# Side-chain swaps in a minibinder against a fibronectin type III-like domain

The edge of a β-sheet poses two linked problems for a binder: its backbone needs hydrogen-bond partners in the proper register, and the mixed nonpolar and charged side chains on either face need compatible neighbours. The edge studied here belonged to a fibronectin type III-like domain-containing protein from Phocaeicola coprophilus. All structures and outcomes were computed predictions, untested by experiment.

Target sequence: MASKGEVLVSCMLKNTGDVKGAEVVQLYVRDKISSVTTPVKALKGFSKVELNPGESRKVTLVLKKDDLKLWNAAMDFVLEPGDFEVFVGASVEDIRLKGNFKVE

Starting 87-residue minibinder: SEEELEELAEEVEEEFEAEAEEAIEELEAAGLGGRSLWLLIIILQMSEDGRRMRLRAKMTLMRRDKNGNWVEVKRKEKEVEIEEEEQ

Co-folded model of the target and the binder:
């Protein structure tokens, strides 16, 4: 890896209406190249927030180097070079924001 | 330095958050109150020697419309690269 990196994901929910509600925020990561046998978005963070009228809530999730490591065929826990995608949404099928980064 | 990159990330987050809050206030003033969702991704990267640093930020602000759908209200992106020199 080109030394150090991290991903900060912040979510703020605000209810300025008159009805209580709940929202779910999920954070996924996909390793586009290094995961030739398991091309699956991996859930790395989750928050469920219930808000009464007038409430707001802020949630911050952090991905660090260890969160991107995998067990390779030699059973070493390593970070492989590659292209990664970060997804934030309500579910794996409801993605609302996407980012990309490269590990070298 | 790592501290410089983290300080920049805090500044960018505060800037984007303030813009989102202003937009939410405008929606309320227009009678479009309800649930709003602000999402921010900040990617921080640093080279092995610590001399090159990069910040990429993306945000979206969404509101829930009368049909129960999320509609994007505002989007913003920012990228900053920093290169430090030392002896």
């Amino acid at each position: 890896m080109a030394s150090k990196g991290e991903v900060l994901v912040s979510c703020m929910l605000k209810n300025t209406g008159d009805v209580k509600g709940a929202e779910v925020v999920q954070l996924y990561v996909r390793d586009k190249i290094s995961s030739v046998t398991t091309p699956v978005k991996a859930l790395k963070g989750f928050s469920k927030v219930e808000l009464n009228p007038g409430e707001s809530r802020k949630v911050t999730l952090v991905l660090k180097k260890d969160d991107l490591k995998l067990w390779n065929a030699a059973m070493d826990f390593v970070l492989e070079p590659g292209d990664f995608e970060v997804f934030v949404g309500a579910s794996v099928e409801d993605i609302r924001l996407k980012g990309n980064f490269k590990v070298e | 330095s790592e501290e410089e990159l983290e300080e920049l990330a805090e500044e960018v987050e505060e800037e984007f958050e303030a813009e989102a809050e202003e937009a939410i206030e405008e929606l309320e003033a227009a009678g479009l109150g309800g649930r709003s969702l602000w999402l921010l991704i900040i990617i921080l990267q640093m080279s092995e020697d610590g001399r090159r640093m990069r910040l990429r930020a993306k945000m979206t602000l969404m509101r829930r419309d009368k049909n129960g759908n999320w509609v994007e209200v505002k989007r913003k992106e920012k990228e900053v690269e920093i290169e430090e020199e030392e002896q």

The binder's first strand paired with the target backbone between Lys4 and Lys14, flanked by the binder's first helix and its other strands. Each variant was made from the best design so far, the incumbent, and its swaps were carried forward only if it improved on that design.

## 1. Glu13Lys and Ser36Phe

Binder Glu13, on the helix, hydrogen-bonded to target Ser10 and formed a salt bridge with target Lys58. On the first strand, binder Ser36 paired with the backbone of target Lys14. Under this variant, interaction with the target was predicted to be favoured, and it became the incumbent.

Phe36 kept the pairing and added packing against target Thr16, while Lys13 made only glancing contact. The added nonpolar contact may have helped, although neither swap was tested alone.

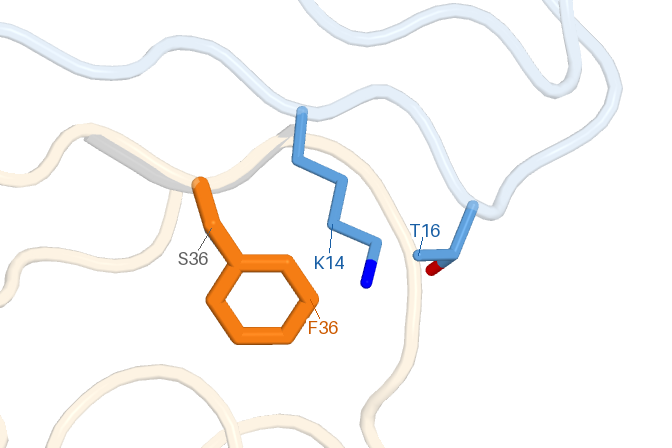
Ser36Phe beside target Lys14 and Thr16, with the old side chain gray, the new one orange and target residues blue. Each close-up shows one of several predicted models, with close polar atoms joined by dashes; the text follows the consensus of the predictions, so the two can differ.

## 2. Glu17Arg and Trp38Leu

On the binder's helix, Glu17 formed a salt bridge with target Lys58, while strand residue Trp38 covered target Cys11 and Met12. Judged against the incumbent, the swaps conferred diminished predicted binding.

Arg17 only grazed target Met12, and Leu38 held that residue but lost Cys11. A smaller nonpolar surface, a positive charge near the target lysine, or both could have been responsible.

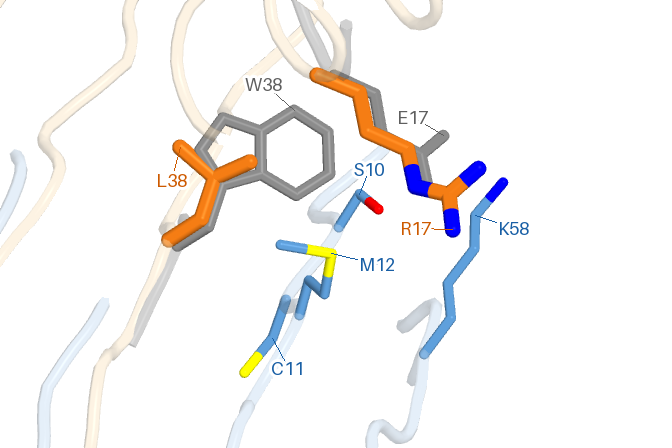
Trp38Leu and Glu17Arg with target Ser10, Cys11, Met12 and Lys58.

## 3. Leu40Ala and Leu44Pro

In the binder's first strand, Leu40 paired with and packed against target Ser10, and Leu44 paired with target Glu6. Compared with the incumbent, the swaps produced tighter modelled binding and were carried forward.

Ala40 kept only the backbone bond. Pro44, lacking an amide hydrogen, rested against target Glu6 without pairing, and a close approach between that glutamate and the binder's own Glu6 disappeared. Reduced crowding, a stiffer strand end or less repulsion may have contributed.

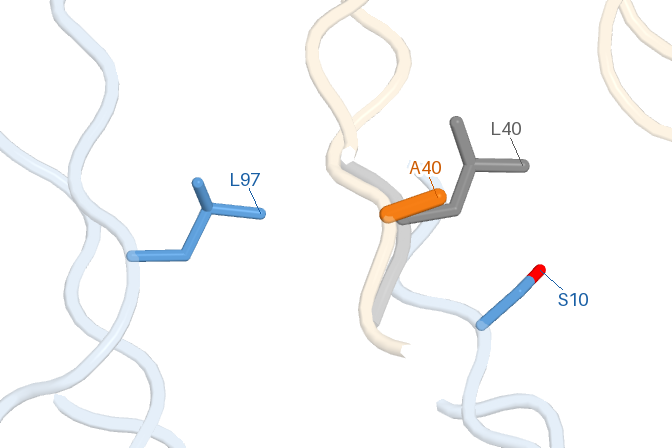
Leu40Ala with target Ser10 and Leu97.

## 4. Glu17Leu and Arg54Leu

Binder Glu17 bridged to target Lys58, and Arg54, on the binder's second strand, touched target Met1. With the incumbent as the baseline, the swaps kept predicted affinity about level and were not adopted.

Leu17 lay against target Met12 and Lys58, while Leu54 had no lasting contact. Nonpolar packing may have compensated for the lost salt bridge.

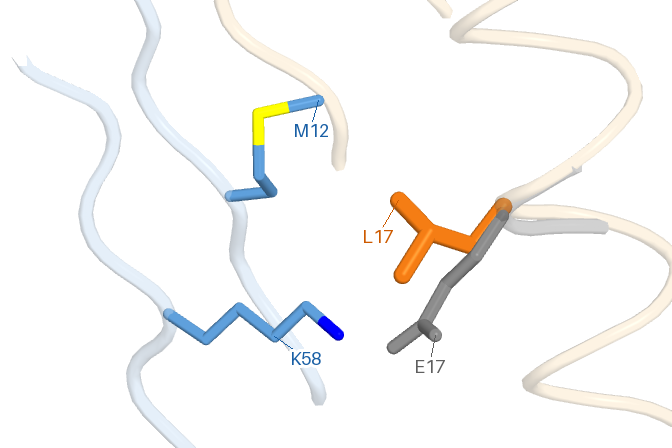
Glu17Leu with target Met12 and Lys58.

## 5. Pro44Leu and Lys58Pro

Binder Pro44 rested on target Glu6, and the binder's second-strand Lys58 hydrogen-bonded to the backbone of target Lys98. The swaps greatly weakened predicted binding.

Leu44 now paired with target Leu8, suggesting a local slip in register, and Pro58 lost the hydrogen bond. A proline within the second strand may have distorted the sheet, but its effect could not be separated from the reversion at position 44.

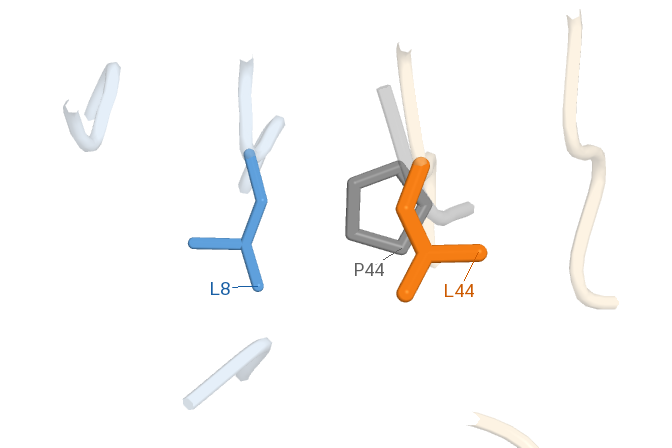
Pro44Leu near target Leu8, with the old binder laid onto the new pose.

## 6. Glu21Trp and Arg52Leu

The binder's helical Glu21 touched target Met12 and formed a salt bridge with target Lys14; its second-strand Arg52 touched target Met1. With these swaps, the complex was predicted to be less stable.

Trp21 lay against both former partners without the charge pairing, and Leu52 made no steady contact. The aromatic ring apparently did not repay the loss of the salt bridge and of contacts at the target's N-terminus.

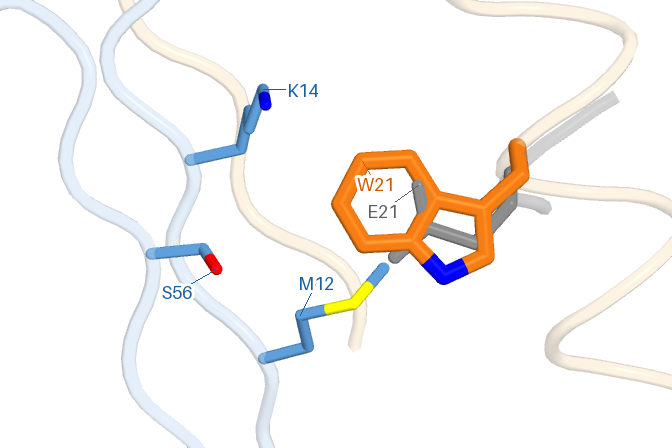
Glu21Trp with target Met12, Lys14 and Ser56.

## 7. Lys13Arg and Gly34Asn

Binder Lys13 leaned on target Ser10, and Gly34, in the loop before the binder's first strand, hydrogen-bonded to target Thr16. Under this variant, the modelled interaction was favoured, and both swaps entered the incumbent.

Arg13 kept the serine contact, while Asn34 extended the backbone pairing to target Gly17. Neighbouring binder Arg35 gained hydrogen bonds to the backbone of target Val19 and Lys20. The loop may have fitted better, but the benefit could equally have come from Arg13.

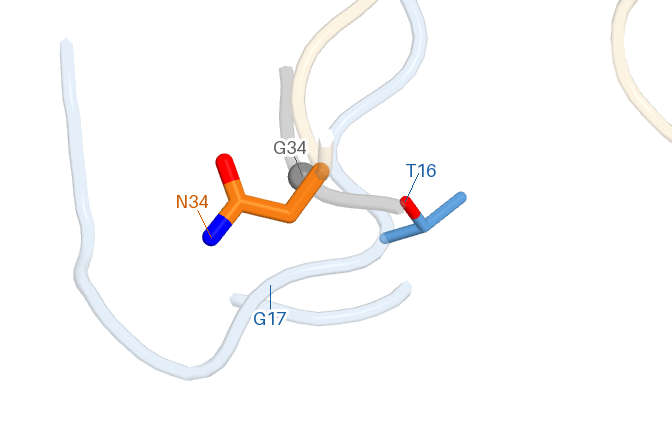
Gly34Asn with target Thr16 and Gly17.

## 8. Glu17Gln and Pro44Ser

Binder Glu17 paired its charge with target Lys58, and binder Pro44 lay against target Glu6. Judged against the incumbent, the swaps conferred sharply diminished predicted binding.

Gln17 traded the salt bridge for contact with target Met12, and binder Arg13 now sat near the like charge of target Lys58. Ser44 restored a backbone bond to target Glu6. Repulsion or the loss of proline's rigidity may have outweighed that bond.

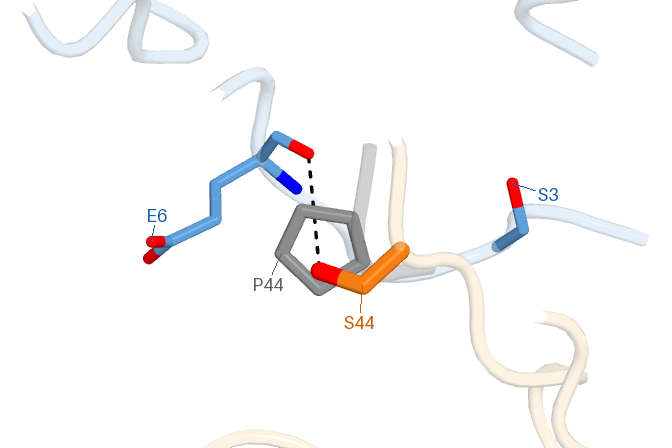
Pro44Ser with target Ser3 and Glu6.

## 9. Trp38Tyr and Ala40Leu

Binder Trp38 spanned target Ser10, Cys11 and Met12, and binder Ala40 paired with target Ser10. Compared with the incumbent, the swaps produced much looser computed binding.

Both backbone bonds survived, but Tyr38 packed only against target Met12, and binder Arg13 and Glu21 lost their packing. Since positions 38 and 40 shared a strand face, the bulkier leucine may have displaced nearby side chains.

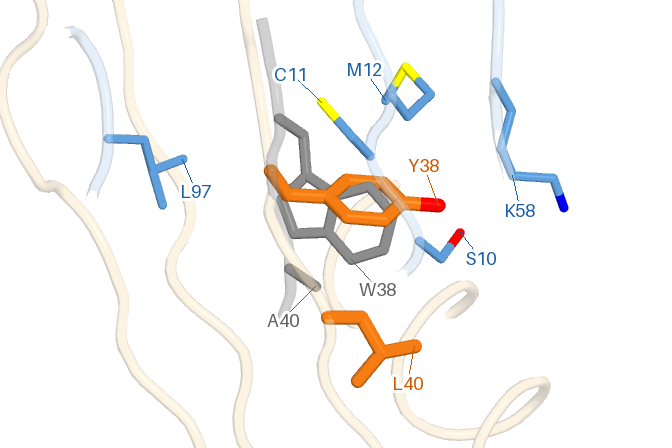
Trp38Tyr and Ala40Leu with target Ser10, Cys11, Met12, Lys58 and Leu97.

## 10. Glu2Ala and Ile41Trp

The binder's helical Glu2 formed a salt bridge with target Lys4, and its strand residue Ile41 nestled among target Val86, Val88, Leu97 and Lys98. Relative to the incumbent, the swaps greatly lowered predicted affinity.

Ala2 lost the salt bridge. Trp41 reached much the same patch, but binder Lys58 lost its bond to target Lys98. The indole may have been too large, although the missing charge pair could also have mattered.

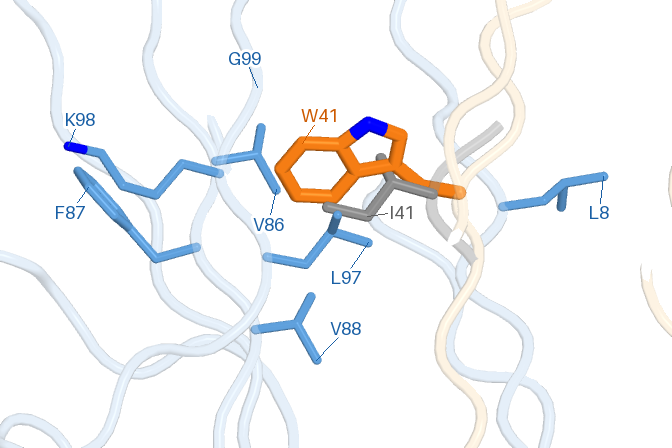
Ile41Trp with target residues including Val86, Val88, Leu97, Lys98 and Gly99.

## 11. Glu28Gln and Arg35Glu

On the binder's helix, Glu28 hydrogen-bonded to target Thr16; at the start of its first strand, Arg35 engaged target Val19, Lys20 and Gly21. The swaps severely weakened modelled binding.

Gln28 touched the threonine without a hydrogen bond, and Glu35 scarcely reached the target. Glutamate cannot donate hydrogen bonds to backbone carbonyls and may have been repelled by target Glu23, though the two losses were not separated.

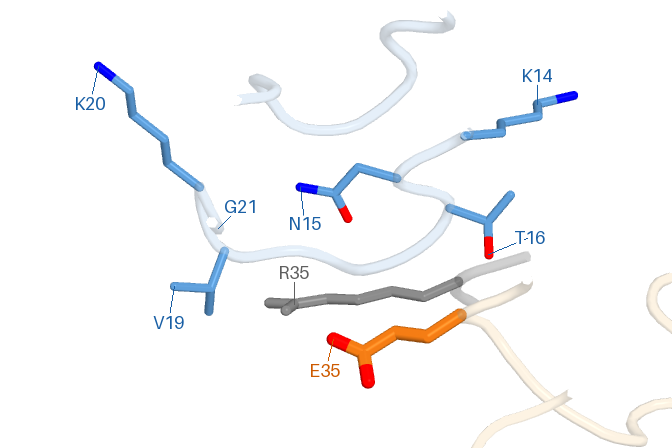
Arg35Glu with target residues including Thr16, Val19, Lys20 and Gly21.

## 12. Leu39Phe and Gln45Met

In the binder's first strand, Leu39 sat against target Cys11, Val88 and Arg96, and Gln45 hydrogen-bonded to the backbone of target Lys102. Once the binder acquired these swaps, the complex was expected to be less stable.

Phe39 additionally reached target Val25 and Leu97, while Met45 exchanged the hydrogen bond for contact with the target's N-terminus. Crowding by the ring or the lost bond may have outweighed the broader contact.

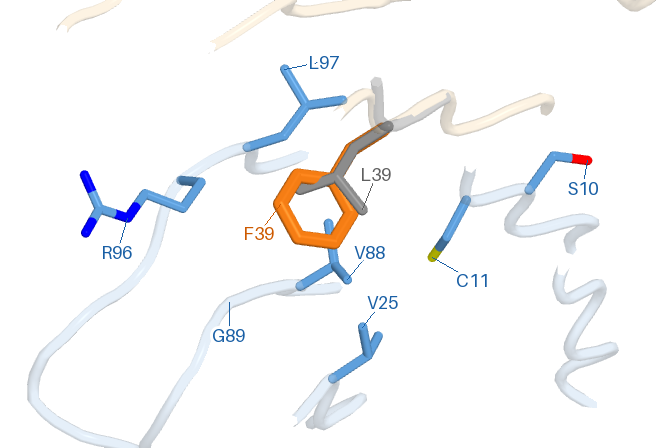
Leu39Phe with target residues including Cys11, Val25, Val88, Arg96 and Leu97.

## 13. Leu39Ile and Ile43Glu

Binder Leu39 contacted target Cys11, Val88 and Arg96; on the same strand face, binder Ile43 met target Val7 and Phe101. Under this variant, interaction was predicted to be strongly disfavoured.

Ile39 exchanged target Arg96 for Leu97, and Glu43 exchanged target Val7 for Ser3. Placing a carboxylate against a nonpolar patch was probably costly, and altered branching at position 39 may have added to the penalty.

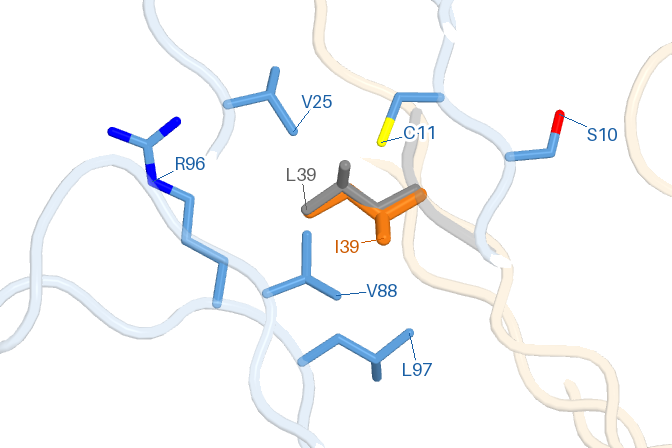
Leu39Ile with target residues including Cys11, Val88, Arg96 and Leu97.

## 14. Leu37Glu and Trp38Tyr

On opposite faces of the binder's strand, Leu37 touched target Leu13 and Arg96, and Trp38 covered target Ser10 through Met12. Judged against the incumbent, the swaps conferred essentially no change in predicted binding and were not retained.

Glu37 kept both contacts and added a salt bridge to target Arg96, while Tyr38 preserved the tryptophan's contacts. This pointed to Ala40Leu as the likelier liability in variant 9, unless the new salt bridge masked a cost of tyrosine.

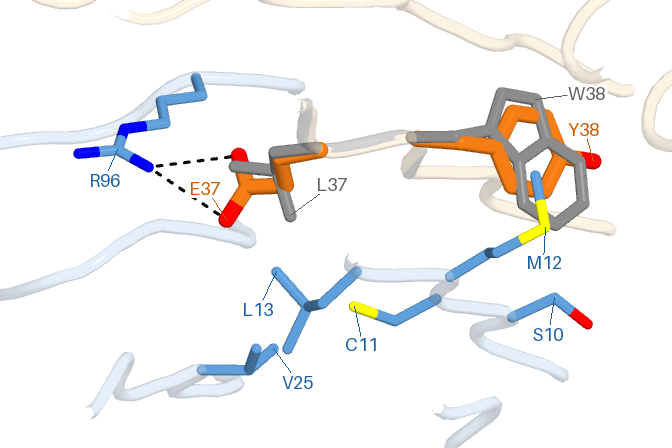
Trp38Tyr and Leu37Glu with target residues including Ser10, Met12, Leu13 and Arg96.

## 15. Asn34Gly and Phe36Tyr

Binder Asn34 paired with target Thr16 and Gly17, while binder Phe36 paired with target Lys14 and leaned on Thr16. Compared with the incumbent, which stayed in place, the swaps produced roughly equivalent modelled binding.

Gly34 kept the backbone pairing, and Tyr36 added packing against target Lys14. Binder Arg35 lost its bonds to target Val19 and Lys20, suggesting that these were dispensable or offset by the new packing.

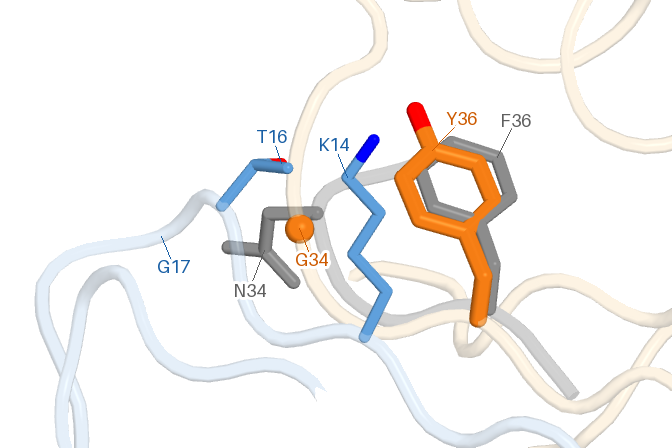
Asn34Gly and Phe36Tyr with target Lys14, Thr16 and Gly17.

## 16. Ile42Val and Trp70Gln

Binder Ile42 paired with target Leu8, and Trp70, on the binder's third strand, lay across target Glu23 and Arg96. With the incumbent as the baseline, the swaps lowered computed affinity steeply.

Val42 lost the backbone bond, and Gln70 merely brushed target Asp94. Removing the aromatic cover, loosening the strand, or both plausibly explained the decline.

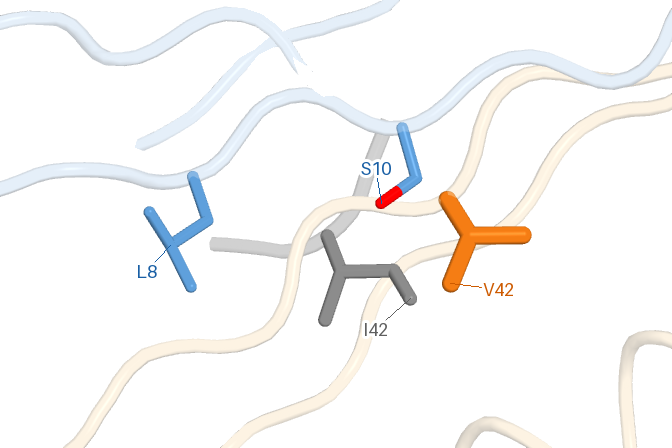
Ile42Val with target Leu8 and Ser10.

## 17. Leu39Lys and Ile42Val

Binder Leu39 was lodged against target Cys11, Val88 and Arg96, and binder Ile42 paired with target Leu8. The swaps greatly weakened predicted binding.

The binder could not be placed reliably, so no new contacts could be assigned. Burying a lysine beside a target arginine would be chemically unfavourable, but Ile42Val had also accompanied the preceding loss and remained suspect.

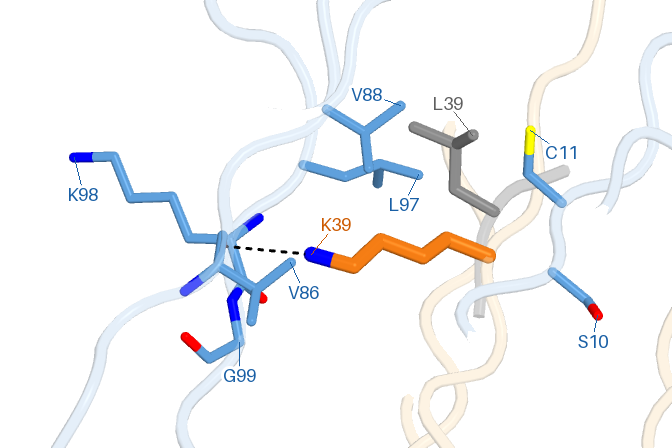
Leu39Lys with target residues including Cys11, Val86, Val88 and Leu97.

## 18. Arg13Tyr and Met62Pro

Binder Arg13 touched target Ser10, and Met62, on the binder's second strand, rested against target Arg96. With these swaps, the complex was predicted to be far less stable.

The binder shifted on the target: Tyr13 met target Met12 and Lys58, Pro62 had no persistent contact, and binder Glu17 lost its salt bridge. Proline may have disrupted the sheet, or tyrosine may have displaced the helix.

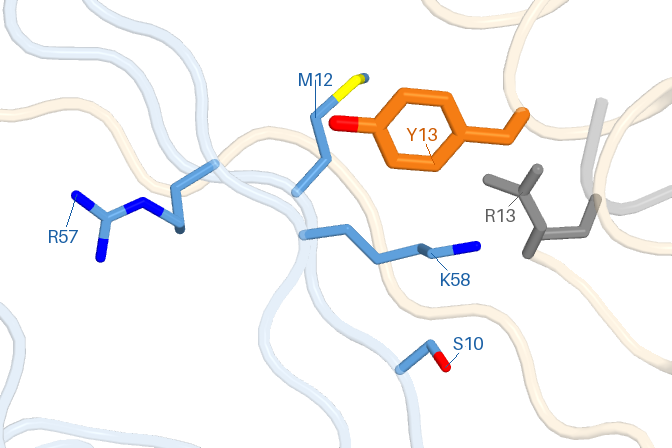
Arg13Tyr with target Ser10, Met12, Arg57 and Lys58.

## The resulting design and the target's preferences

The best design overall was variant 7, which was predicted to bind far better than the start. It carried Glu13Arg, Gly34Asn, Ser36Phe, Leu40Ala and Leu44Pro.

Final sequence: SEEELEELAEEVREEFEAEAEEAIEELEAAGLGNRFLWLAIIIPQMSEDGRRMRLRAKMTLMRRDKNGNWVEVKRKEKEVEIEEEEQ

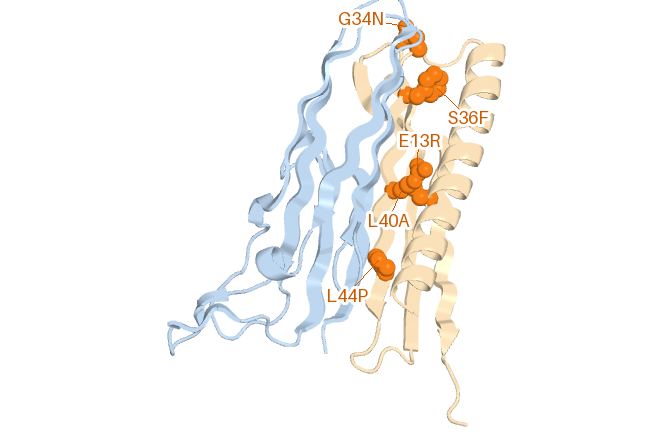
The whole final complex, with the target pale blue, the binder pale orange and side chains that differ from the start as orange spheres.

Because swaps came in pairs, preferences at single positions remained inferences. The predictions favoured a binder whose residues 34 to 42 paired with the target backbone, with aliphatic Leu39, Ile41 and Ile43 facing the nonpolar surface around target Val7, Val88 and Phe101. On the binder strand's other face, they favoured aromatic residues at 36 and 38, a small residue at 40 and proline at 44.

Around this strand, the predictions favoured keeping binder Arg35 near target Gly21, binder Met62 and Trp70 against target Arg96, and the polar contacts of binder Glu2, Glu28, Gln45 and Lys58. Glutamate at binder position 37, leucine at 17 and glycine at 34 appeared tolerable. The predictions argued against charge or extra bulk in the aliphatic row, proline within the binder's second strand, and uncompensated positive charge near target Lys58.